The binder covers a surface of helices and loops on the target, a transcriptional regulator of the Spx/MgsR family. Lysines are plentiful there, set among small polar residues and a few hydrophobic side chains.

Target sequence: MSVLFAEYPKCTTCQKAKKWLDAAGVSYEDRHIKEQNPSAEELKKWHQMSRLPLKKFFNTSGLLYKSMGLKDKLPGMSEEEQYALLATDGMLVKRPIVVGDDFVLVGFKEADWEKQLAGQQ

Starting design, a 67-residue minibinder: EIVLFEEQKERYAYIVQIIKKNPKAKFKNFRDFRRWMIREWELEEDEPSDEFEDTGIVVFRDYILSQ

Computed backbone of the complex, before any changes:
Amino acid sequence: MSVLFAEYPKCTTCQKAKKWLDAAGVSYEDRHIKEQNPSAEELKKWHQMSRLPLKKFFNTSGLLYKSMGLKDKLPGMSEEEQYALLATDGMLVKRPIVVGDDFVLVGFKEADWEKQLAGQQ
Amino acid sequence: EIVLFEEQKERYAYIVQIIKKNPKAKFKNFRDFRRWMIREWELEEDEPSDEFEDTGIVVFRDYILSQ
């Protein structure tokens, strides 16, 4: 089974996650989150599949999130507006993201990844 | 050795700018500075990324302690 691994190669967390995937023997397709950024349609599907709050898809500790004042603006935006916003620049998107057939993992949390991905071997 | 990539260098500059605008800001150690950064970014405790942490370490080491 192959999963989509959306990541930013320069990001240390993504590099750790990639090493974890390789060591665990997980097959993945590598997608550059900035150069091949997710579409609004993809983000909507991933959000619904993840069962997470949409805020979790934002790179909240990133400079772009902070400089745009998104903490204050997001409460006034619809989900469709938020998907469109995330699709404008992949640097707004929380990384890495793993997309499987029936699950989505957002951010690298080794315990969560072990629980979801190691059991599918 | 922490080496910052381009977004982190921009974050470094942004943090330094804020510190310069508040000359009364003093930090006893990195833990105090980290707490200030988290509050400044209005982050929850589980939101700081490794990159956010690394940027803070470099700002503290290379800017704050060098003053």

At the start, binder Trp41, Leu43, Ser49 and Phe52 gather around target Ser61, which lies in a loop. The binder's first helix rests on target Leu63, Lys66 and Met91, and its third helix meets target Cys11, Thr13 and Lys16. Structures and outcomes alike are computed, with a prediction rather than an experiment deciding how each design ranks. Every trial modifies the template, the best design so far, and is compared with it.

## Trial 1: E7Q+Y14D

E7Q+Y14D scores far below the template. Both positions lie in the binder's first helix, where Glu7 rests against target Met91 and Tyr14 against target Leu63 and Lys66. The variant has no reliable placement, so its contacts are unknown. Trading an aromatic ring for a short, charged side chain beside a leucine plausibly costs packing, although either substitution could be responsible.

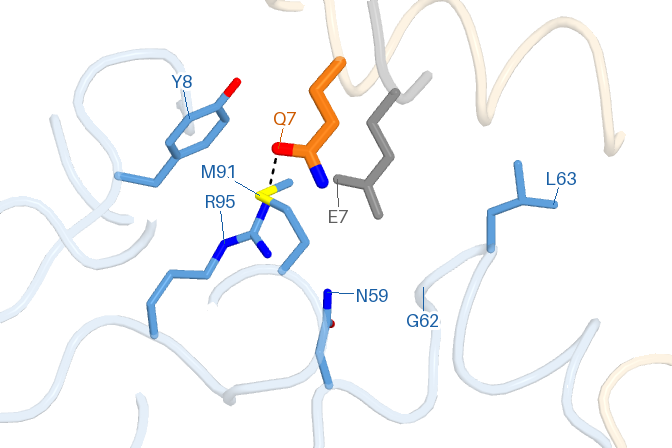
E7Q, with the old side chain in gray, the new one in orange and target residues, including Tyr8, Met91 and Arg95, in blue. These views use one predicted model apiece and draw its polar contacts as dashes; some don't hold up in repeat predictions, and the text doesn't count them.

## Trial 2: W41Y+D50Q

With W41Y+D50Q, the design ranks worse. Trp41, in the binder's second helix, hydrogen bonds to the backbone of target Ser61 and Gly62 and lies against Ser61 and Lys66. Binder Asp50, in the third helix, hydrogen bonds to target Thr13 and forms a salt bridge with Lys16. The new pose is uncertain, but tyrosine would position its donor differently, and glutamine lacks the charge for a salt bridge.

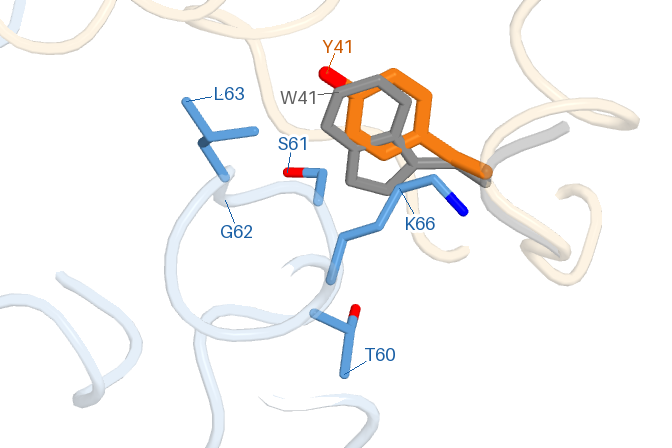
W41Y beside target Ser61, Gly62 and Lys66.

## Trial 3: E7N+Y14R

Predicted affinity falls sharply with E7N+Y14R. The binder residues that cover target Met91, Leu63 and Lys66 are again replaced, and no dependable pose emerges. Pairs carrying either charge at position 14 have now fared badly, which hints that this patch prefers a neutral ring, though Glu7 changes both times.

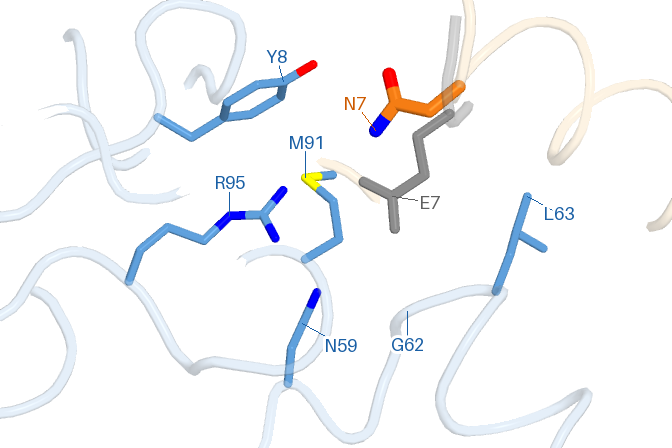
E7N near target Tyr8, Met91 and Arg95.

## Trial 4: E40D+E47K

E40D+E47K is predicted to impair binding. Binder Asp40, in the second helix, keeps the backbone hydrogen bond to target Lys66 and adds a salt bridge with it. In the following binder loop, Glu47 pairs with target Lys55 and hydrogen bonds to Thr60, whereas Lys47 finds no lasting partner. Hydrogen bonds to target Gly62, Ser61 and Thr13 also disappear elsewhere. Reversing a charge beside a target lysine is the likelier cause.

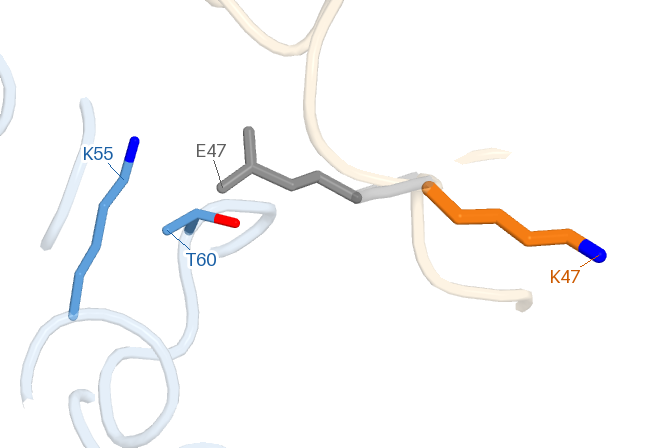
E47K with target Lys55 and Thr60.

## Trial 5: F5N+P48A

The F5N+P48A variant scores below the template. Phe5, in a loop near the binder's N-terminus, leans on target Tyr8 and Lys10; Asn5 instead hydrogen bonds to the Lys10 backbone. Binder Pro48 only grazes target Ser61, and Ala48 makes no stable contact. Binder Glu40 and Glu42 gain salt bridges, but Trp41 loses its hydrogen bonds to the target backbone, a loss that may outweigh them.

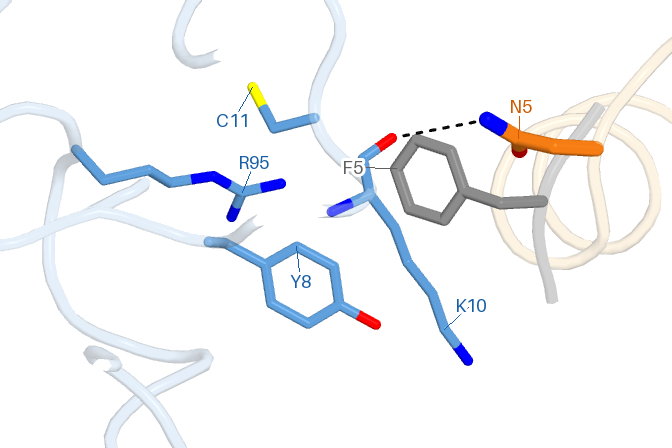
F5N among target Tyr8, Lys10, Cys11 and Arg95.

## Trial 6: R11M+P48A

R11M+P48A is predicted to improve binding. Arg11, in the binder's first helix, only brushes target Ser61, Gly62 and Leu63, while Met11 settles against Gly62 and Leu63. A flexible, nonpolar side chain seems better suited to this spot than a positive one. Binder position 48 stays marginal to target Ser61. Elsewhere, binder Glu7 gains a salt bridge with target Lys34, and binder Asp50 packs against target Thr13. The contacts point to Met11 without isolating it, and both substitutions enter the template.

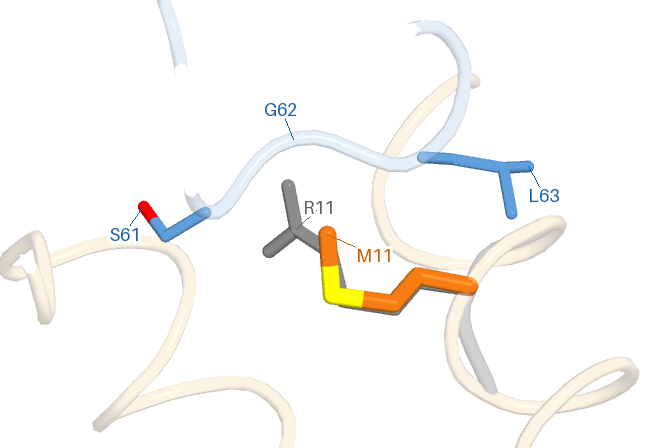
R11M next to target Ser61, Gly62 and Leu63.

## Trial 7: D46S+E47R

Predicted affinity falls with D46S+E47R. The binder's loop acids, Asp46 and Glu47, pair with target Lys56 and Lys55, respectively. Ser46 makes no persistent contact, and Arg47, although still hydrogen bonded to target Thr60, brings positive charge close to target Lys56 and Lys94. As in trial 4, the result suggests that this loop should stay acidic.

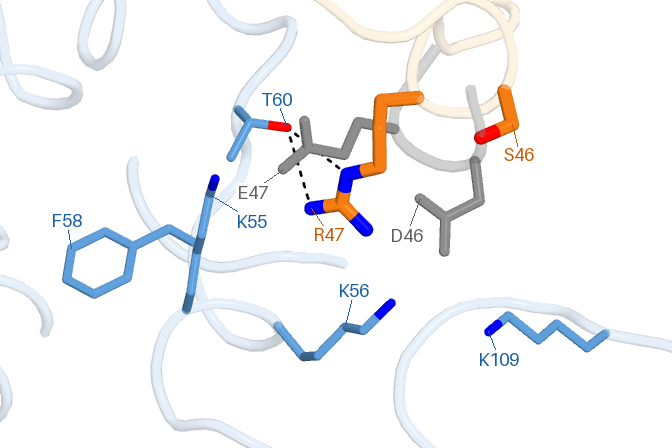
D46S and E47R with target Lys55, Lys56 and Thr60.

## Trial 8: E7D+L43K

E7D+L43K ranks far worse. In the template, binder Glu7 reaches target Tyr8, Lys34 and Met91, and binder Leu43, in the loop after the second helix, sits against target Thr60 and Ser61. The variant cannot be placed with confidence. Aspartate may be too short to keep those contacts, and lysine adds positive charge facing an already basic surface.

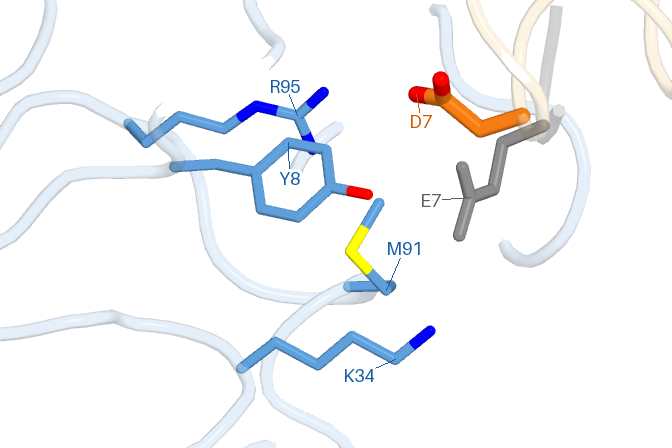
E7D, overlaid on the template's pose, near target Tyr8, Lys34 and Met91.

## Trial 9: L43F+E51R

L43F+E51R is predicted to impair binding severely. It replaces the leucine resting on target Thr60 and Ser61 and the third-helix glutamate touching target Cys11. With no trustworthy pose, the explanation is tentative: phenylalanine may fit poorly in leucine's space, and arginine may be repelled by nearby target Arg95.

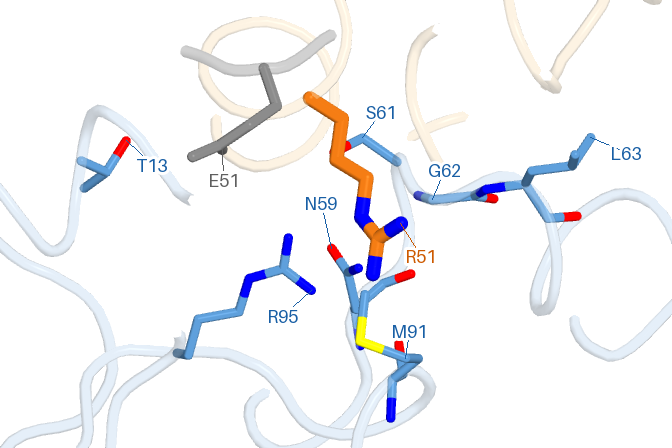
E51R, superimposed on the template's pose, with target Thr13, Ser61 and Arg95.

## Trial 10: E7W+L43N

The design carrying E7W+L43N scores far below the template. Binder Trp7 lies against target Tyr8 and hydrogen bonds to the Lys10 backbone, but gives up glutamate's contacts with target Lys34 and Met91. Binder Asn43 hydrogen bonds to target Thr60 and Ser61, where leucine simply packs. Meanwhile, binder Glu47 loses its salt bridge with target Lys55, and binder Ser49 a hydrogen bond to Ser61. The new contacts apparently do not repay those displaced.

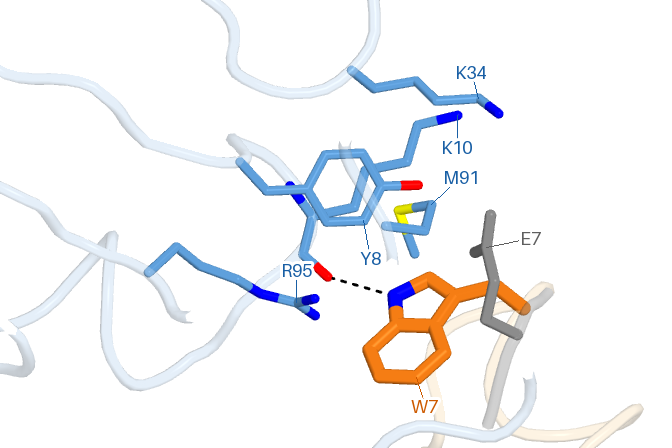
E7W among target Tyr8, Lys10, Lys34 and Met91.

## Trial 11: E10A+G56L

E10A+G56L scores above the template. Binder position 10, in the first helix, only skims target Leu63 before and after, and binder position 56, in the third, has no consistent target contact. A few interactions even lapse, including the salt bridge from binder Glu7 to target Lys34, so the contacts do not explain the gain. Alanine and leucine both favor helices, and replacing glycine may steady the fold. Both substitutions are carried forward.

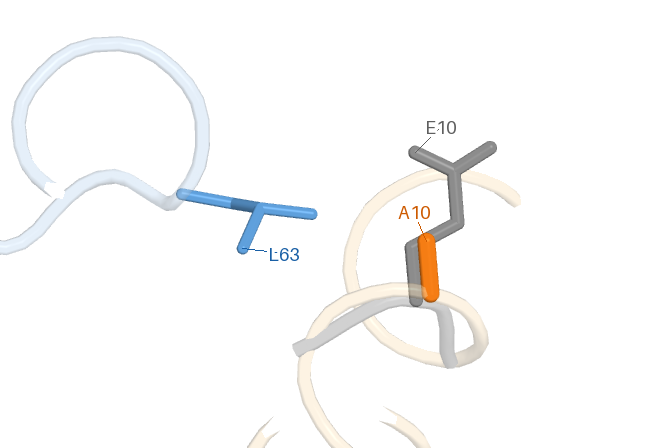
E10A beside target Leu63.

## Trial 12: W41Q+D50Y

With W41Q+D50Y, predicted affinity falls steeply. The binder gives up the indole that lies on target Ser61 and Lys66, along with the carboxylate that engages target Thr13 and Lys16, and the resulting pose is unreliable. Together with trial 2, this suggests that at least one of these side chains is hard to replace.

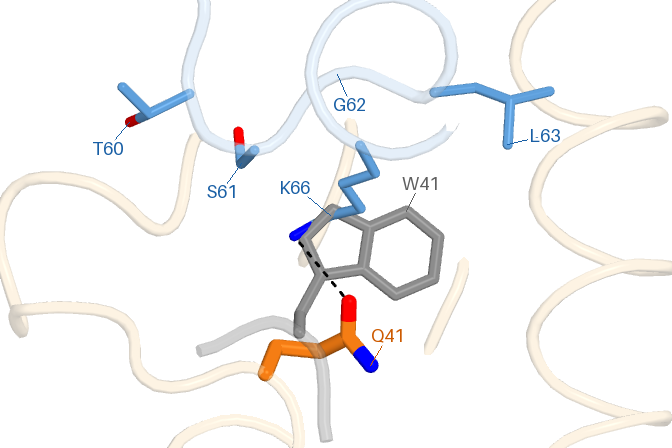
W41Q near target Ser61, Gly62 and Lys66.

## Trial 13: E7V+Y14V

The E7V+Y14V variant ranks far worse. Binder Val7 hardly reaches target Met91, on which glutamate rests, and Val14 keeps tyrosine's contact with target Leu63 but not with Lys66. Binder contacts with target Tyr8, Gly62 and Thr60 are lost elsewhere. Valine is nonpolar, but it seems too short for these positions, and its branched shape is less favorable in a helix.

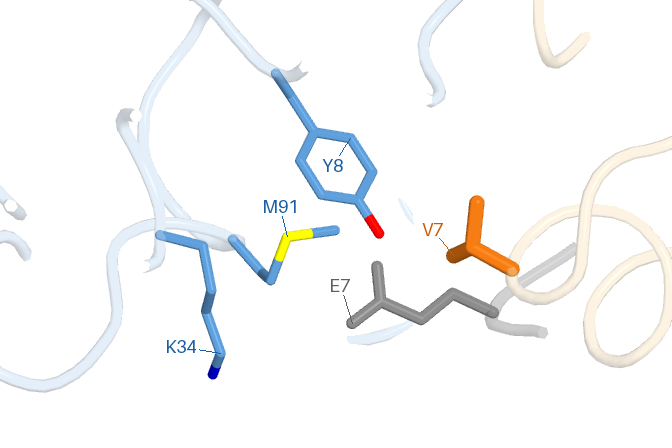
E7V with target Tyr8, Lys34 and Met91.

## Trial 14: D46E+F52T

D46E+F52T is predicted to impair binding greatly. In the template, binder Asp46 pairs with target Lys56, and Phe52, in the third helix, covers target Ser61. The variant's placement is too uncertain to read. Since glutamate preserves the charge, loss of the large aromatic side chain is the more plausible cause, though it is not tested alone.

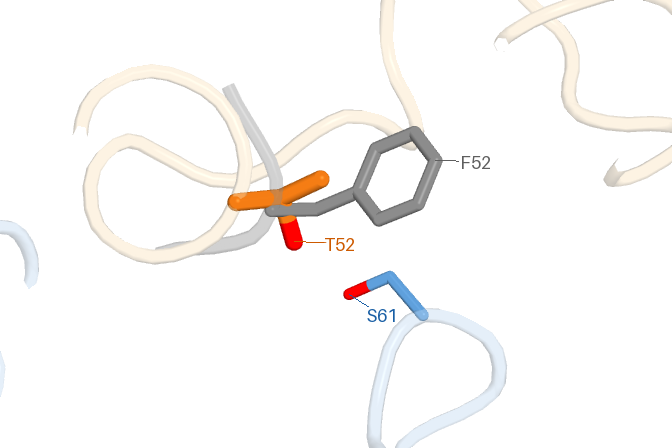
F52T next to target Ser61.

## Trial 15: F5W+D46L

F5W+D46L scores below the template. Binder Trp5 retains the packing against target Tyr8 and Lys10, extends to Met91 and hydrogen bonds to the Lys10 backbone. Binder Leu46, however, has nothing to replace aspartate's salt bridge with target Lys56. Binder Glu51 also exchanges the template's salt bridge with target Arg95 for a hydrogen bond to the Thr12 backbone. The lost charge pairs may matter more than the larger ring.

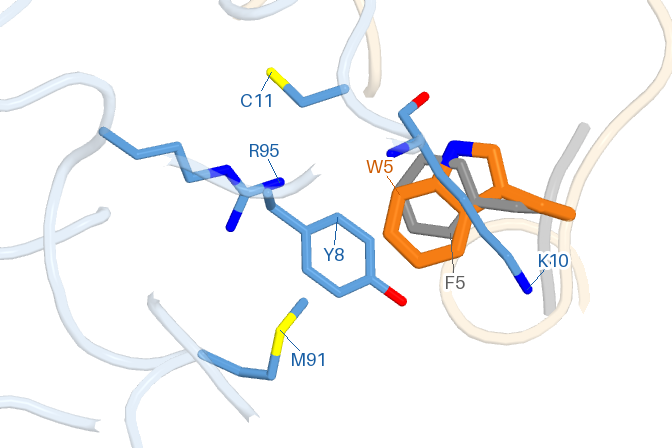
F5W among target Tyr8, Lys10 and Met91.

## Trial 16: E7Y+L43T

With E7Y+L43T, the design ranks worse. Binder Tyr7 touches target Tyr8 as well as Met91, while binder Thr43 hydrogen bonds to target Thr60 but lacks leucine's contact with Ser61. Despite gains at binder Trp41 and Glu42, Glu47 loses its bonds to target Lys55 and Thr60. As in trial 10, an aromatic residue at 7 combined with a polar one at 43 appears to unsettle the acidic loop.

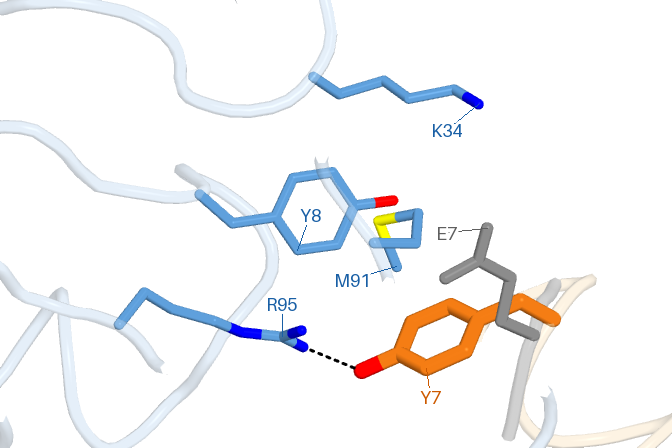
E7Y beside target Tyr8, Met91 and Arg95.

## Trial 17: E51Q+F52H

Predicted affinity falls a long way with E51Q+F52H. Binder Glu51 contacts target Cys11 and pairs with Arg95, while binder Phe52 lies over target Ser61. No convincing pose is found for the variant. Both replacements are roughly similar in shape to the originals, so the charge at 51, the nonpolar ring at 52, or both probably matter.

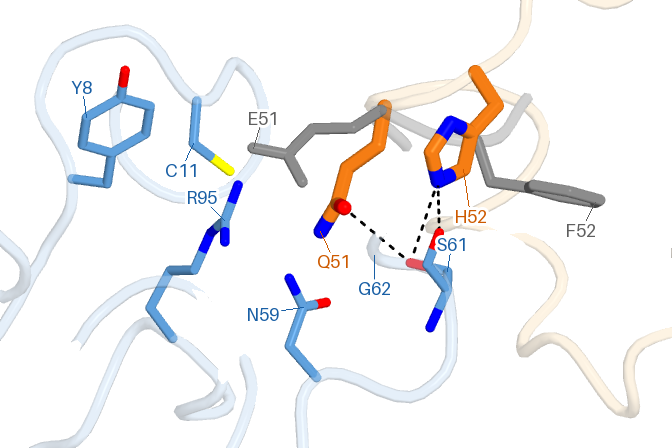
E51Q and F52H with target Cys11, Ser61 and Arg95.

## Trial 18: F5N+D54E

Predicted affinity rises with F5N+D54E. Binder Asn5 gives up phenylalanine's contact with target Tyr8, but stays against Lys10 and hydrogen bonds to its backbone. In the third helix, Asp54 scarcely reaches target Thr12, whereas the longer Glu54 rests on it and forms a hydrogen bond. F5N also appears in the lower-ranking pair of trial 5, which hints that Glu54 helps, but the templates differ and neither substitution is isolated. Both are kept.

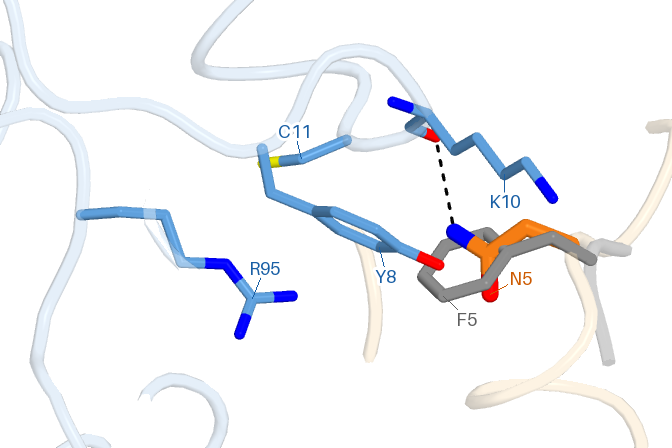
F5N near target Tyr8, Lys10, Cys11 and Arg95.

## The final design

The best design comes from trial 18. It carries F5N+E10A+R11M+P48A+D54E+G56L, ranks far better than the start and has a confidently predicted interface.

Final sequence: EIVLNEEQKAMYAYIVQIIKKNPKAKFKNFRDFRRWMIREWELEEDEASDEFEETLIVVFRDYILSQ

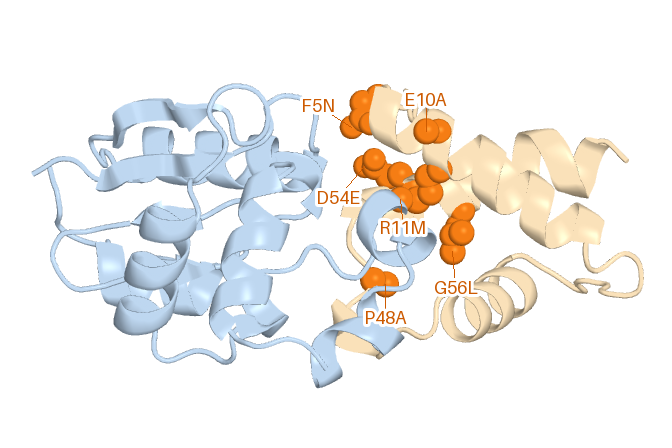
The final complex, with the target in pale blue, the binder in pale orange and side chains that differ from the start as orange spheres.

## What this target wants from a binder

The predictions favor hydrophobic and aromatic side chains around the target stretch from Thr60 to Lys66. Binder Trp41, Leu43 and Phe52 surround target Ser61, with Trp41 and Ser49 supplying hydrogen bonds, while binder Met11 and Tyr14 cover target Leu63.

Around this center, they favor acids facing the target's basic residues. In the final model, binder Glu47 pairs with target Lys55, binder Asp50 with target Lys16, and binder Glu7 with target Arg95 while resting on Met91. Binder Asp46 and Glu51 also appear worth keeping, and Glu54 has the length to reach target Thr12. Asparagine is acceptable at binder position 5 alongside Glu54, and the helix formers Ala10 and Leu56 are favored together despite making little or no target contact.

The predictions disfavor designs that put positive charge at binder position 14, 43, 47 or 51, shrink the aromatic residues at 14, 41 or 52, or replace Glu7 or Leu43. Because substitutions come in pairs, each single-position preference is an inference. Overall, the favored designs add contacts at underused positions while preserving the packing around target Ser61 and the acidic side chains that flank it.